The surface we are looking at belongs to protease synthase and sporulation negative regulatory protein PAI 1, from Eubacteriales. It takes in a helix that mixes charged and hydrophobic side chains, along with neighbouring strands and loops rich in aromatic residues. An 81-residue helical minibinder covered it.

Here is the target: MIRLLQEEDIEIVCKIVNDNWRSVYDGYVNEQLLNDNGCFDRKKRLKVDFLSGRLSNYVYECNGHIVALLSIGDTVDNDKIGAFEVWRIYISQAYQNRGIGSQLLNFAEQQAFKYGYKEIVIWAFKGNSRAILFYKKHGYIKDKEEYFGEPYLTYAVRFNKKLNK

And here is the starting binder: SLTMAELERMAEELIEVLEELEEEHGVDLSEEKEEFRRMAEAAGNAEEMRKVVRELVRKAEEILDKYDPDGPNGELAMRFV

Structure prediction before any mutation:
Amino acid sequence: MIRLLQEEDIEIVCKIVNDNWRSVYDGYVNEQLLNDNGCFDRKKRLKVDFLSGRLSNYVYECNGHIVALLSIGDTVDNDKIGAFEVWRIYISQAYQNRGIGSQLLNFAEQQAFKYGYKEIVIWAFKGNSRAILFYKKHGYIKDKEEYFGEPYLTYAVRFNKKLNK
Amino acid sequence: SLTMAELERMAEELIEVLEELEEEHGVDLSEEKEEFRRMAEAAGNAEEMRKVVRELVRKAEEILDKYDPDGPNGELAMRFV
């Protein structure tokens, strides 16, 4: 079940995000982002996002457990003015490969369509082969590749999908 | 819309975020925190307090962007699966 993030969910969701960062990005993202300071800053950023309302944040509940985070909103990319963006999709490792990612991405597309957006963008680190294959499977097309310097020190790719209905 | 009490709580939580960032990154935010406390004390209604909350959010984002040395790329830390 997909529902809005609530304040009491932040601790559990931060653990999901940080566990994904440490497990998925190890080996190709700057390891300084994977240490305790990086994890601390991501938690503070999520709290600020929640308090400000900058993004719409959702959780996926499964059998009484929060197992995923979805964060969506406007993109900040200058060459995609007015596009919608999936900012975060993170799923607890124990609950991956159960169609939850597809449900979350479909929900994001439905929200974008409901609010009149014509395009969705999503970024992934280039080394994240699983995410790249997942977005391609869902009809997203790579349109940009960029080297991200400090603090990431890795390549990232942008995907987009047009919302034609 | 948010009540004055809810906005006051949000401002307090955001000041706590600034304090934690100050400690984590070894920065001195004493002047900024005093200014925000003064602004919050002077706010006489929800509209004025909402402005204080917005400025607190901007400051917290500024510090997160600076010390997650991200400038325009800082938002990317929150984008990846």

Every structure and outcome here was computed, with no measurement of affinity behind it. A script chose the swaps, and each design was built on the running best and compared with it.

We begin with D70→F, which in the calculations appeared neutral for binding. The binder's D70, in the loop between helices 3 and 4, had only grazed target P151 and Y152. The variant could not be placed with confidence, so we cannot say where the ring went. The starting binder remained the running best.

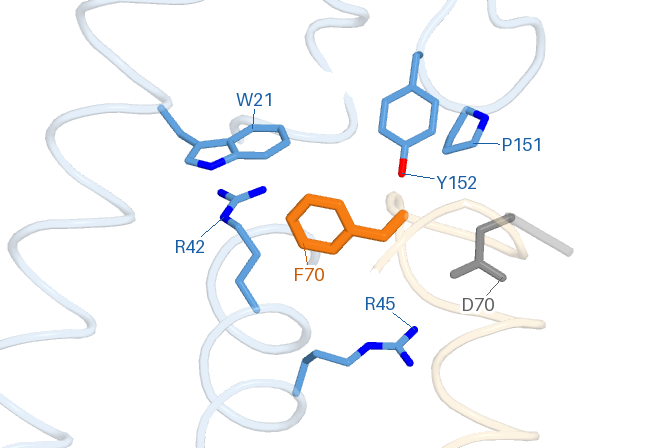
D70→F is laid onto the earlier pose, with the old side chain in gray, the new one in orange, and target W21, R42, R45, P151 and Y152 in blue. Dashes in these pictures mark polar contacts in a single prediction; some don't hold up in repeat predictions, and the text doesn't count them.

Next, R9→K and L64→Q together weakened the predicted association. In binder helix 1, R9 had formed a salt bridge with target E7, while L64 in helix 3 had rested against target D41, K44 and R45. No reliable pose emerged. Since lysine keeps the charge, the lost leucine is the likelier cause, but this design did not separate the two. Both swaps were dropped.

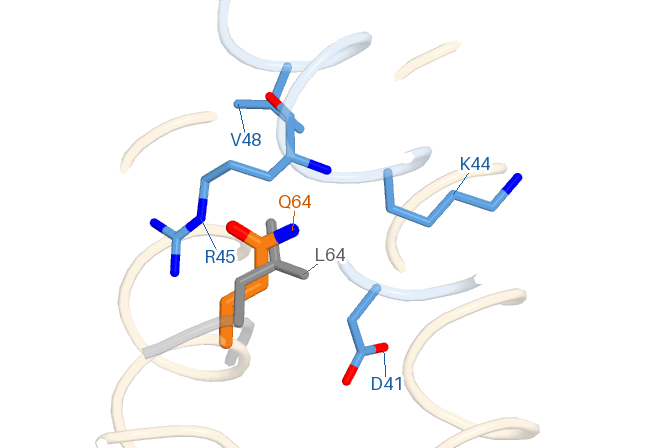
L64→Q is laid onto the earlier pose beside target D41, K44, R45 and V48.

The L64→E design was dropped, being predicted to bind worse. You might expect glutamate to suit target K44 and R45, but those side chains have long hydrocarbon stems that leucine can cover, and the acidic target D41 lies beside them. That explanation is an inference, because the variant's pose was uncertain.

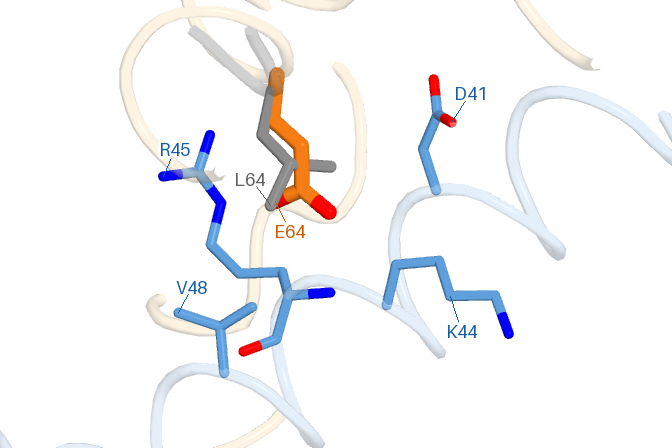
L64→E is superimposed on the earlier pose with target D41, K44, R45 and V48.

With A77→V introduced in binder helix 4, the computed affinity held about steady. Valine kept alanine's backbone hydrogen bond to target Y152 and also leaned against that tyrosine. The extra contact brought no clear benefit, so alanine stayed.

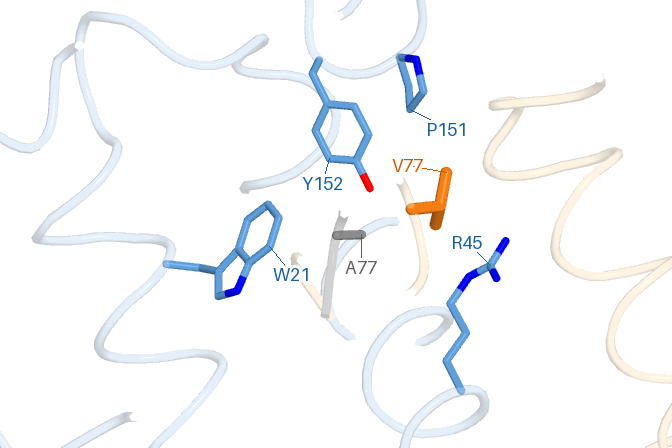
A77→V is shown with target W21, R45, P151 and Y152.

When E20→L was made in helix 1, the binder was expected to bind worse. Its glutamate had lain against target F40 and K44, forming a salt bridge with the lysine. Leucine cannot pair with that charge and may have fitted poorly, but without a dependable pose the cause remained open. The swap was discarded.

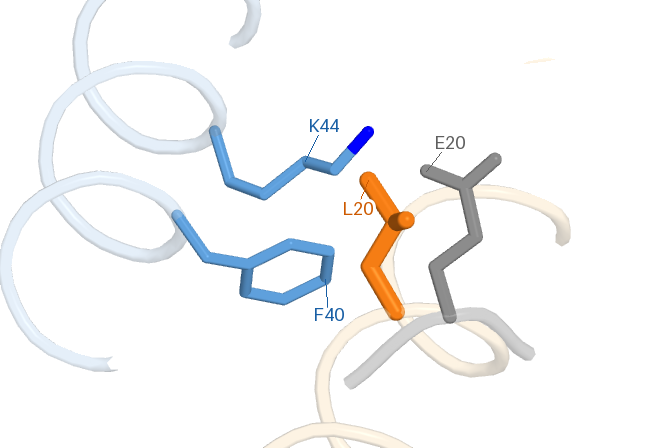
E20→L is laid onto the earlier pose near target F40 and K44.

In the calculations, E13→L appeared to boost binding. This glutamate in binder helix 1 had made a salt bridge with target K47, but it also sat near the like charge of target E7. Leucine settled against target E7 and L51, plausibly trading a repulsion for hydrophobic contact. Elsewhere, binder E20 took up a bridge to target K47, and binder V57 and A60 reached target V48, although binder H25 lost its hydrogen bond to target D41. This became the running best.

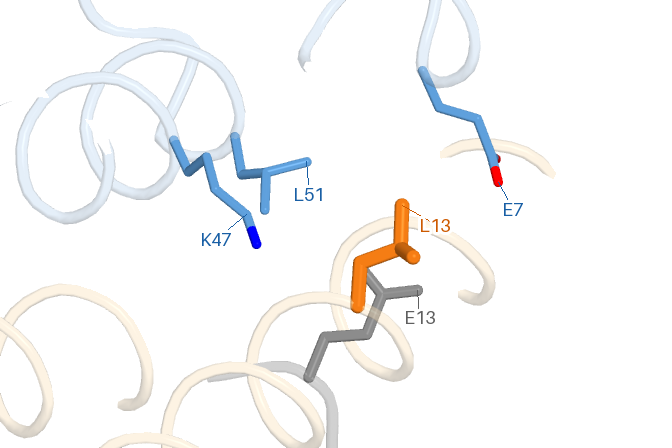
E13→L is shown with target E7, K47 and L51.

Relative to that running best, L64→E greatly weakened the predicted association. The binder's leucine had been lying along target K44 and R45, with a backbone hydrogen bond to the arginine. Once more, the glutamate variant had no trustworthy pose. Every design with a polar residue here had fared worse, suggesting that this spot needs a hydrophobic side chain despite its charged surroundings. Leucine stayed.

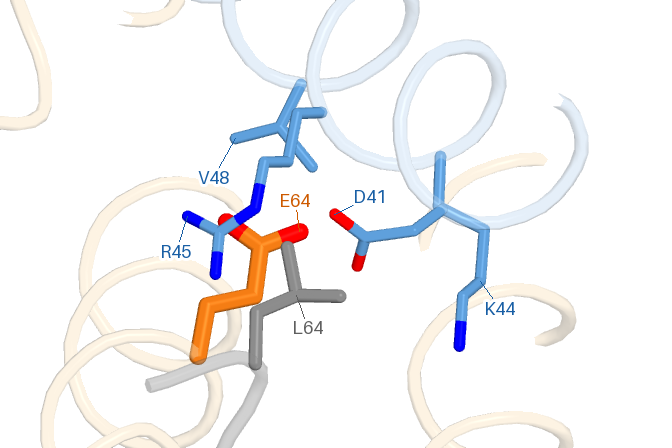
L64→E is shown among target D41, K44, R45 and V48.

The D68→T design was a keeper, predicted to bind far better. In the binder's loop after helix 3, D68 had pressed against target D41, acid against acid. Threonine preserved the contact without the charge, so relief of repulsion is the natural reading. Binder V17 also gained contact with target K44, K47 and V48, while binder V57 let go of that valine. The running best now carried L13 and T68.

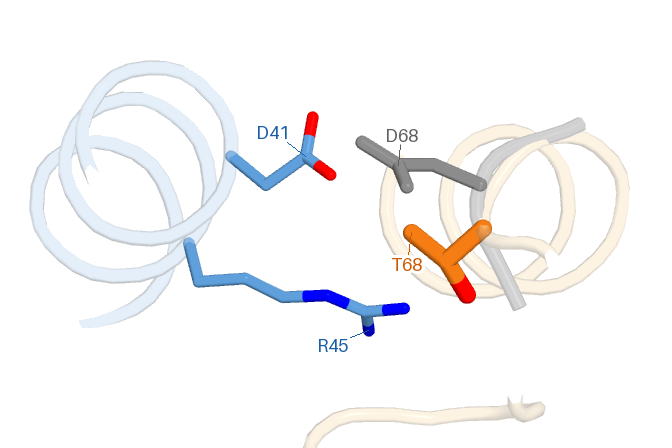
D68→T is shown beside target D41 and R45.

With N73→Q introduced in the same loop, the computed affinity fell. The asparagine had only brushed target P151, and glutamine found no lasting partner, so the local contacts do not explain the loss. More distant contacts shifted both ways: binder V17 and E61 left target V48, for instance, while binder V57 returned to it. Asparagine was retained.

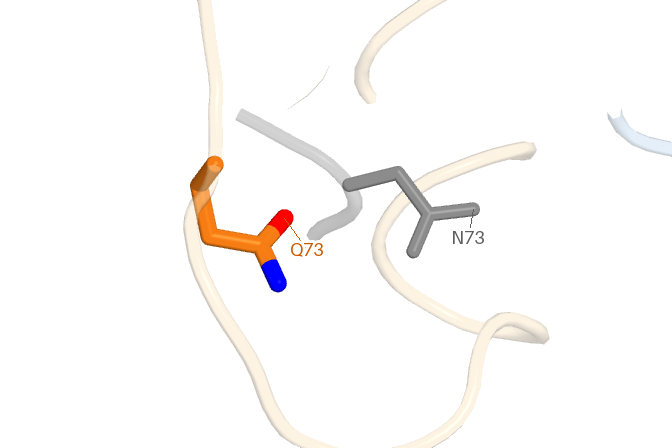
N73→Q is shown with the old binder laid onto the new pose and no target residue near enough to draw.

When D70→F was made on this running best, the binder was expected to bind better. Where aspartate had skimmed target P151, phenylalanine nestled against target L33, D41 and R42 and made a backbone hydrogen bond to target R45. Binder P69 also reached target L33. The ring presumably buried surface that the small acid could not. Remember that this swap was neutral in the starting binder; perhaps L13, the nearby T68 or both had changed how the loop sat. F70 was carried forward.

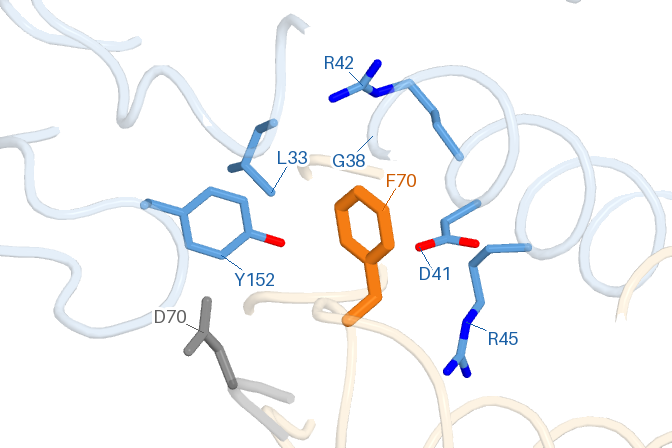
D70→F is shown near target L33, D41, R42, R45 and Y152, with the old binder laid onto the new pose.

The pair L13→V and R79→K appeared neutral in the calculations. Valine touched target E7 and L51 just as leucine had. In binder helix 4, lysine kept arginine's salt bridges to target D77 and E85 and its contact with target W87 and W123, though not its hydrogen bond to target T75. Both swaps seem to have preserved the essential chemistry, and neither was adopted.

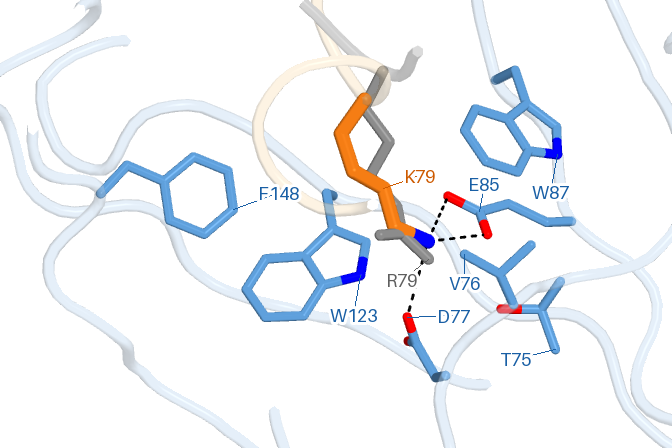
R79→K is shown with target T75, D77, E85, W87 and W123.

Relative to the running best, A77→F left the predicted association much the same. The binder's alanine by now scarcely reached target Y152, whereas phenylalanine lay against it and made a backbone hydrogen bond. Meanwhile, binder V81 lost backbone hydrogen bonds to target W21 and R42. As with valine, more bulk here earned nothing, and alanine stayed.

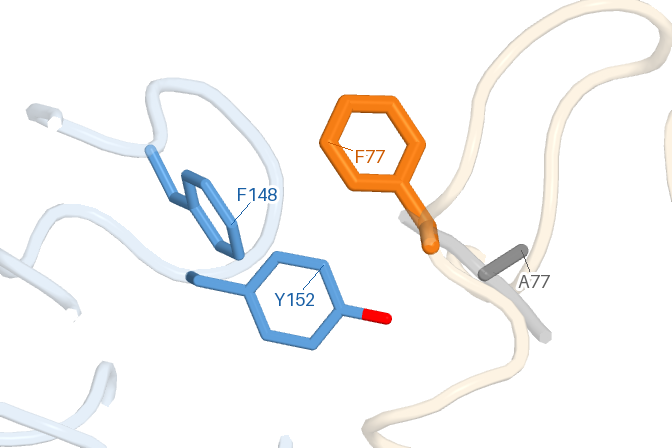
A77→F is shown beside target F148 and Y152.

The design combining H25→K and P69→I was kept, with better predicted binding. In binder helix 1, histidine had offered target D41 a hydrogen bond; lysine made a salt bridge to it, hydrogen-bonded to target N37 and lay against target F40. In the binder's loop, isoleucine kept proline's contacts with target L33 and D41, exchanged target P151 for Q32, and added a backbone hydrogen bond to D41. A firm positive charge suits that acid, and replacing proline frees a backbone NH, so either swap or both could have helped.

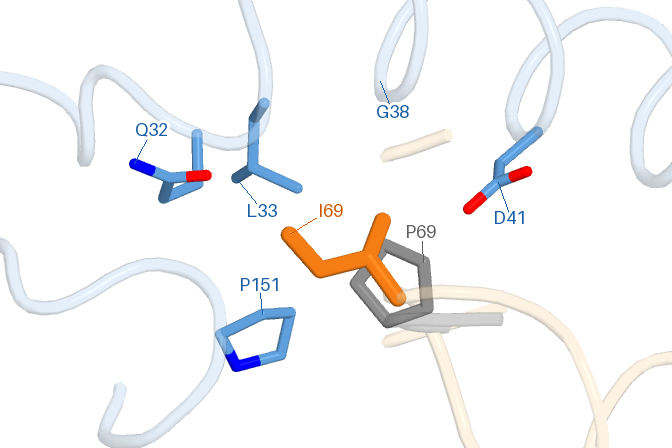
P69→I is shown with target Q32, L33, G38, D41 and P151.

With G71→Y introduced in the binder's loop, the modelled affinity hardly moved. Glycine had made glancing contact with target R45, and tyrosine did no more with target E150. The large ring apparently found nothing to settle into, and it was not kept.

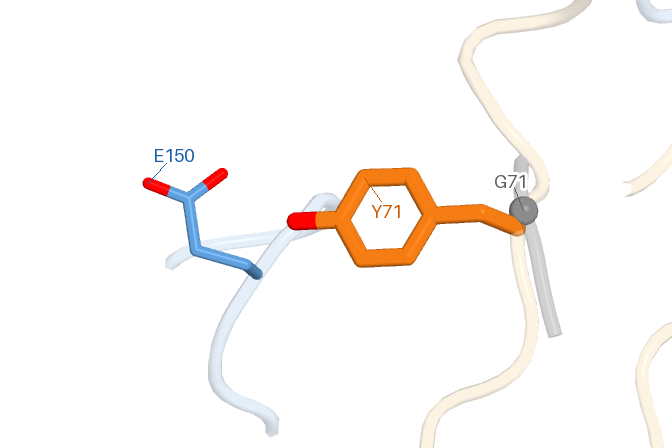
G71→Y is shown near target E150.

When L76→Q was made in helix 4, the binder was expected to bind about equally well. Glutamine retained the contact with target F148 and the backbone hydrogen bond to target Y152, and also rested on that tyrosine. This position seemed to tolerate a polar tip, but the running best kept its leucine.

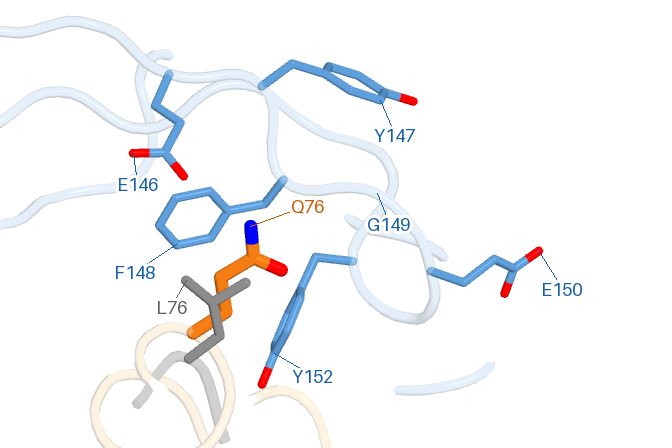
L76→Q is shown with target residues including F148, E150 and Y152.

In the calculations, E20→D appeared to be neutral. The binder's shorter acid still formed the salt bridge with target K44, and it lay against both that lysine and target F40. Losing one methylene apparently cost little, and glutamate stayed.

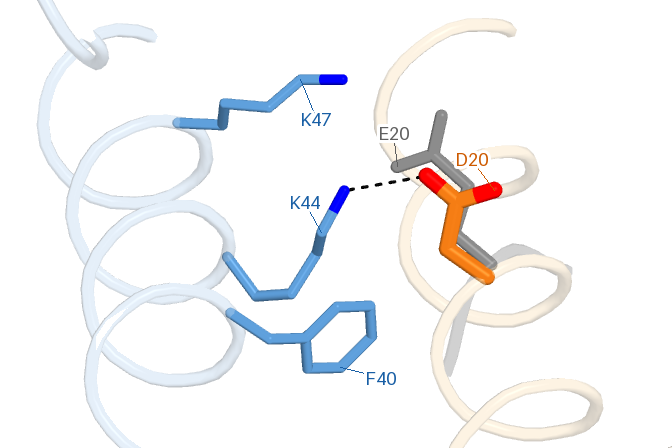
E20→D is shown with target F40, K44 and K47.

Relative to the running best, E20→V with D65→Q did not appreciably alter the predicted association. Valine touched target K44 without the salt bridge, and glutamine in binder helix 3 gave up aspartate's bridge to target R45 and found no stable contact. Binder E24 picked up a bridge to target K44, which may have compensated. So an acid at binder position 20 was dispensable here, although leucine had fared worse in the starting binder. Neither swap was carried forward.

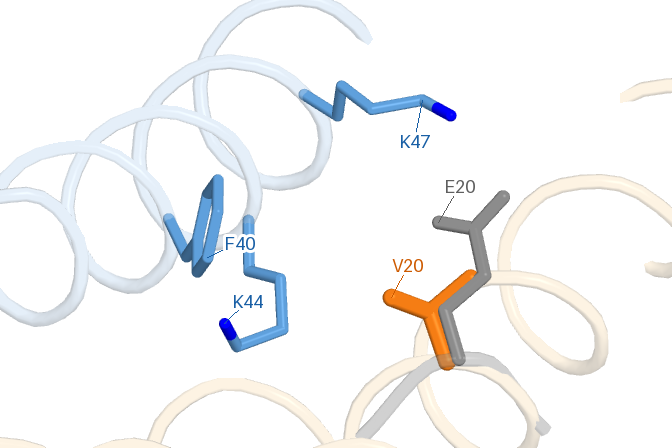
E20→V is shown beside target F40, K44 and K47.

The design with V17→E and I69→N was dropped, with worse predicted binding. In binder helix 1, valine had touched target K44, K47 and V48; glutamate formed salt bridges with the lysines but lost V48. In the loop, asparagine kept the backbone hydrogen bond to target D41 but lost isoleucine's packing against target Q32, L33 and D41. Lost hydrophobic contact probably outweighed the new charge pairs, though we cannot blame either swap alone.

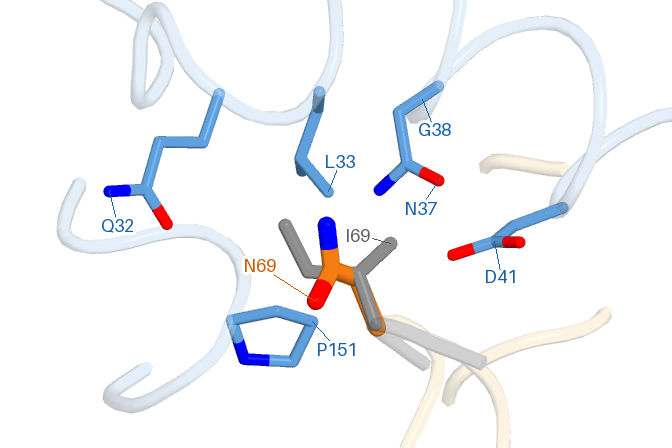
I69→N is shown with target Q32, L33, N37, G38, D41 and P151.

The best design overall therefore carried E13→L, H25→K, D68→T, P69→I and D70→F. It was predicted to bind far better than the start, and its interface was modelled with confidence.

Here is its sequence: SLTMAELERMAELLIEVLEELEEEKGVDLSEEKEEFRRMAEAAGNAEEMRKVVRELVRKAEEILDKYTIFGPNGELAMRFV

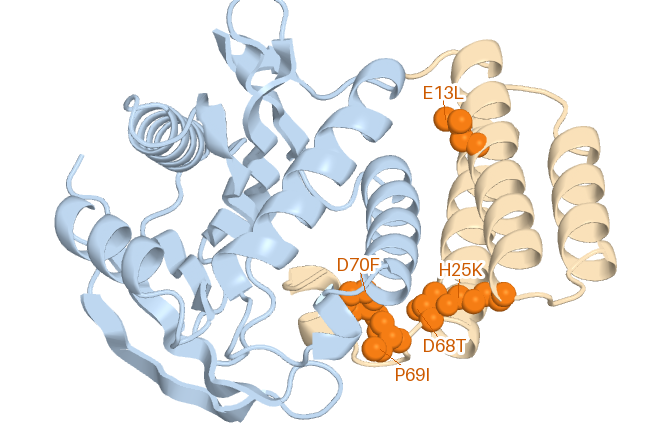
The whole final complex is shown with the target in pale blue, the binder in pale orange, and the side chains that differ from the start as orange spheres.

So what does this target want? Along the target helix from K44 to L51, the predictions favored hydrophobic side chains: leucine or valine at binder position 13, leucine at 64 and probably valine at 17, with binder M10, L14 and A60 alongside. Around target D41 and L33, they favored an uncharged threonine at binder position 68, phenylalanine at 70 once L13 and T68 were present, and lysine at 25 together with isoleucine at 69.

On the target's strands, the modelled interface used a long positive side chain at binder position 79 to meet target D77 and E85. Binder F80, which was never varied, sat among target aromatics including W123, F125 and F148. Extra bulk at binder positions 71 and 77 brought no predicted gain.

As for what to avoid, the predictions went against glutamine at binder position 73 and, in the starting binder, leucine at 20, for reasons that remained unclear. More broadly, they favored keeping acids at binder positions 13 and 68 away from target E7 and D41, and keeping polar residues out of binder position 64, however inviting the target's nearby positive charges might look.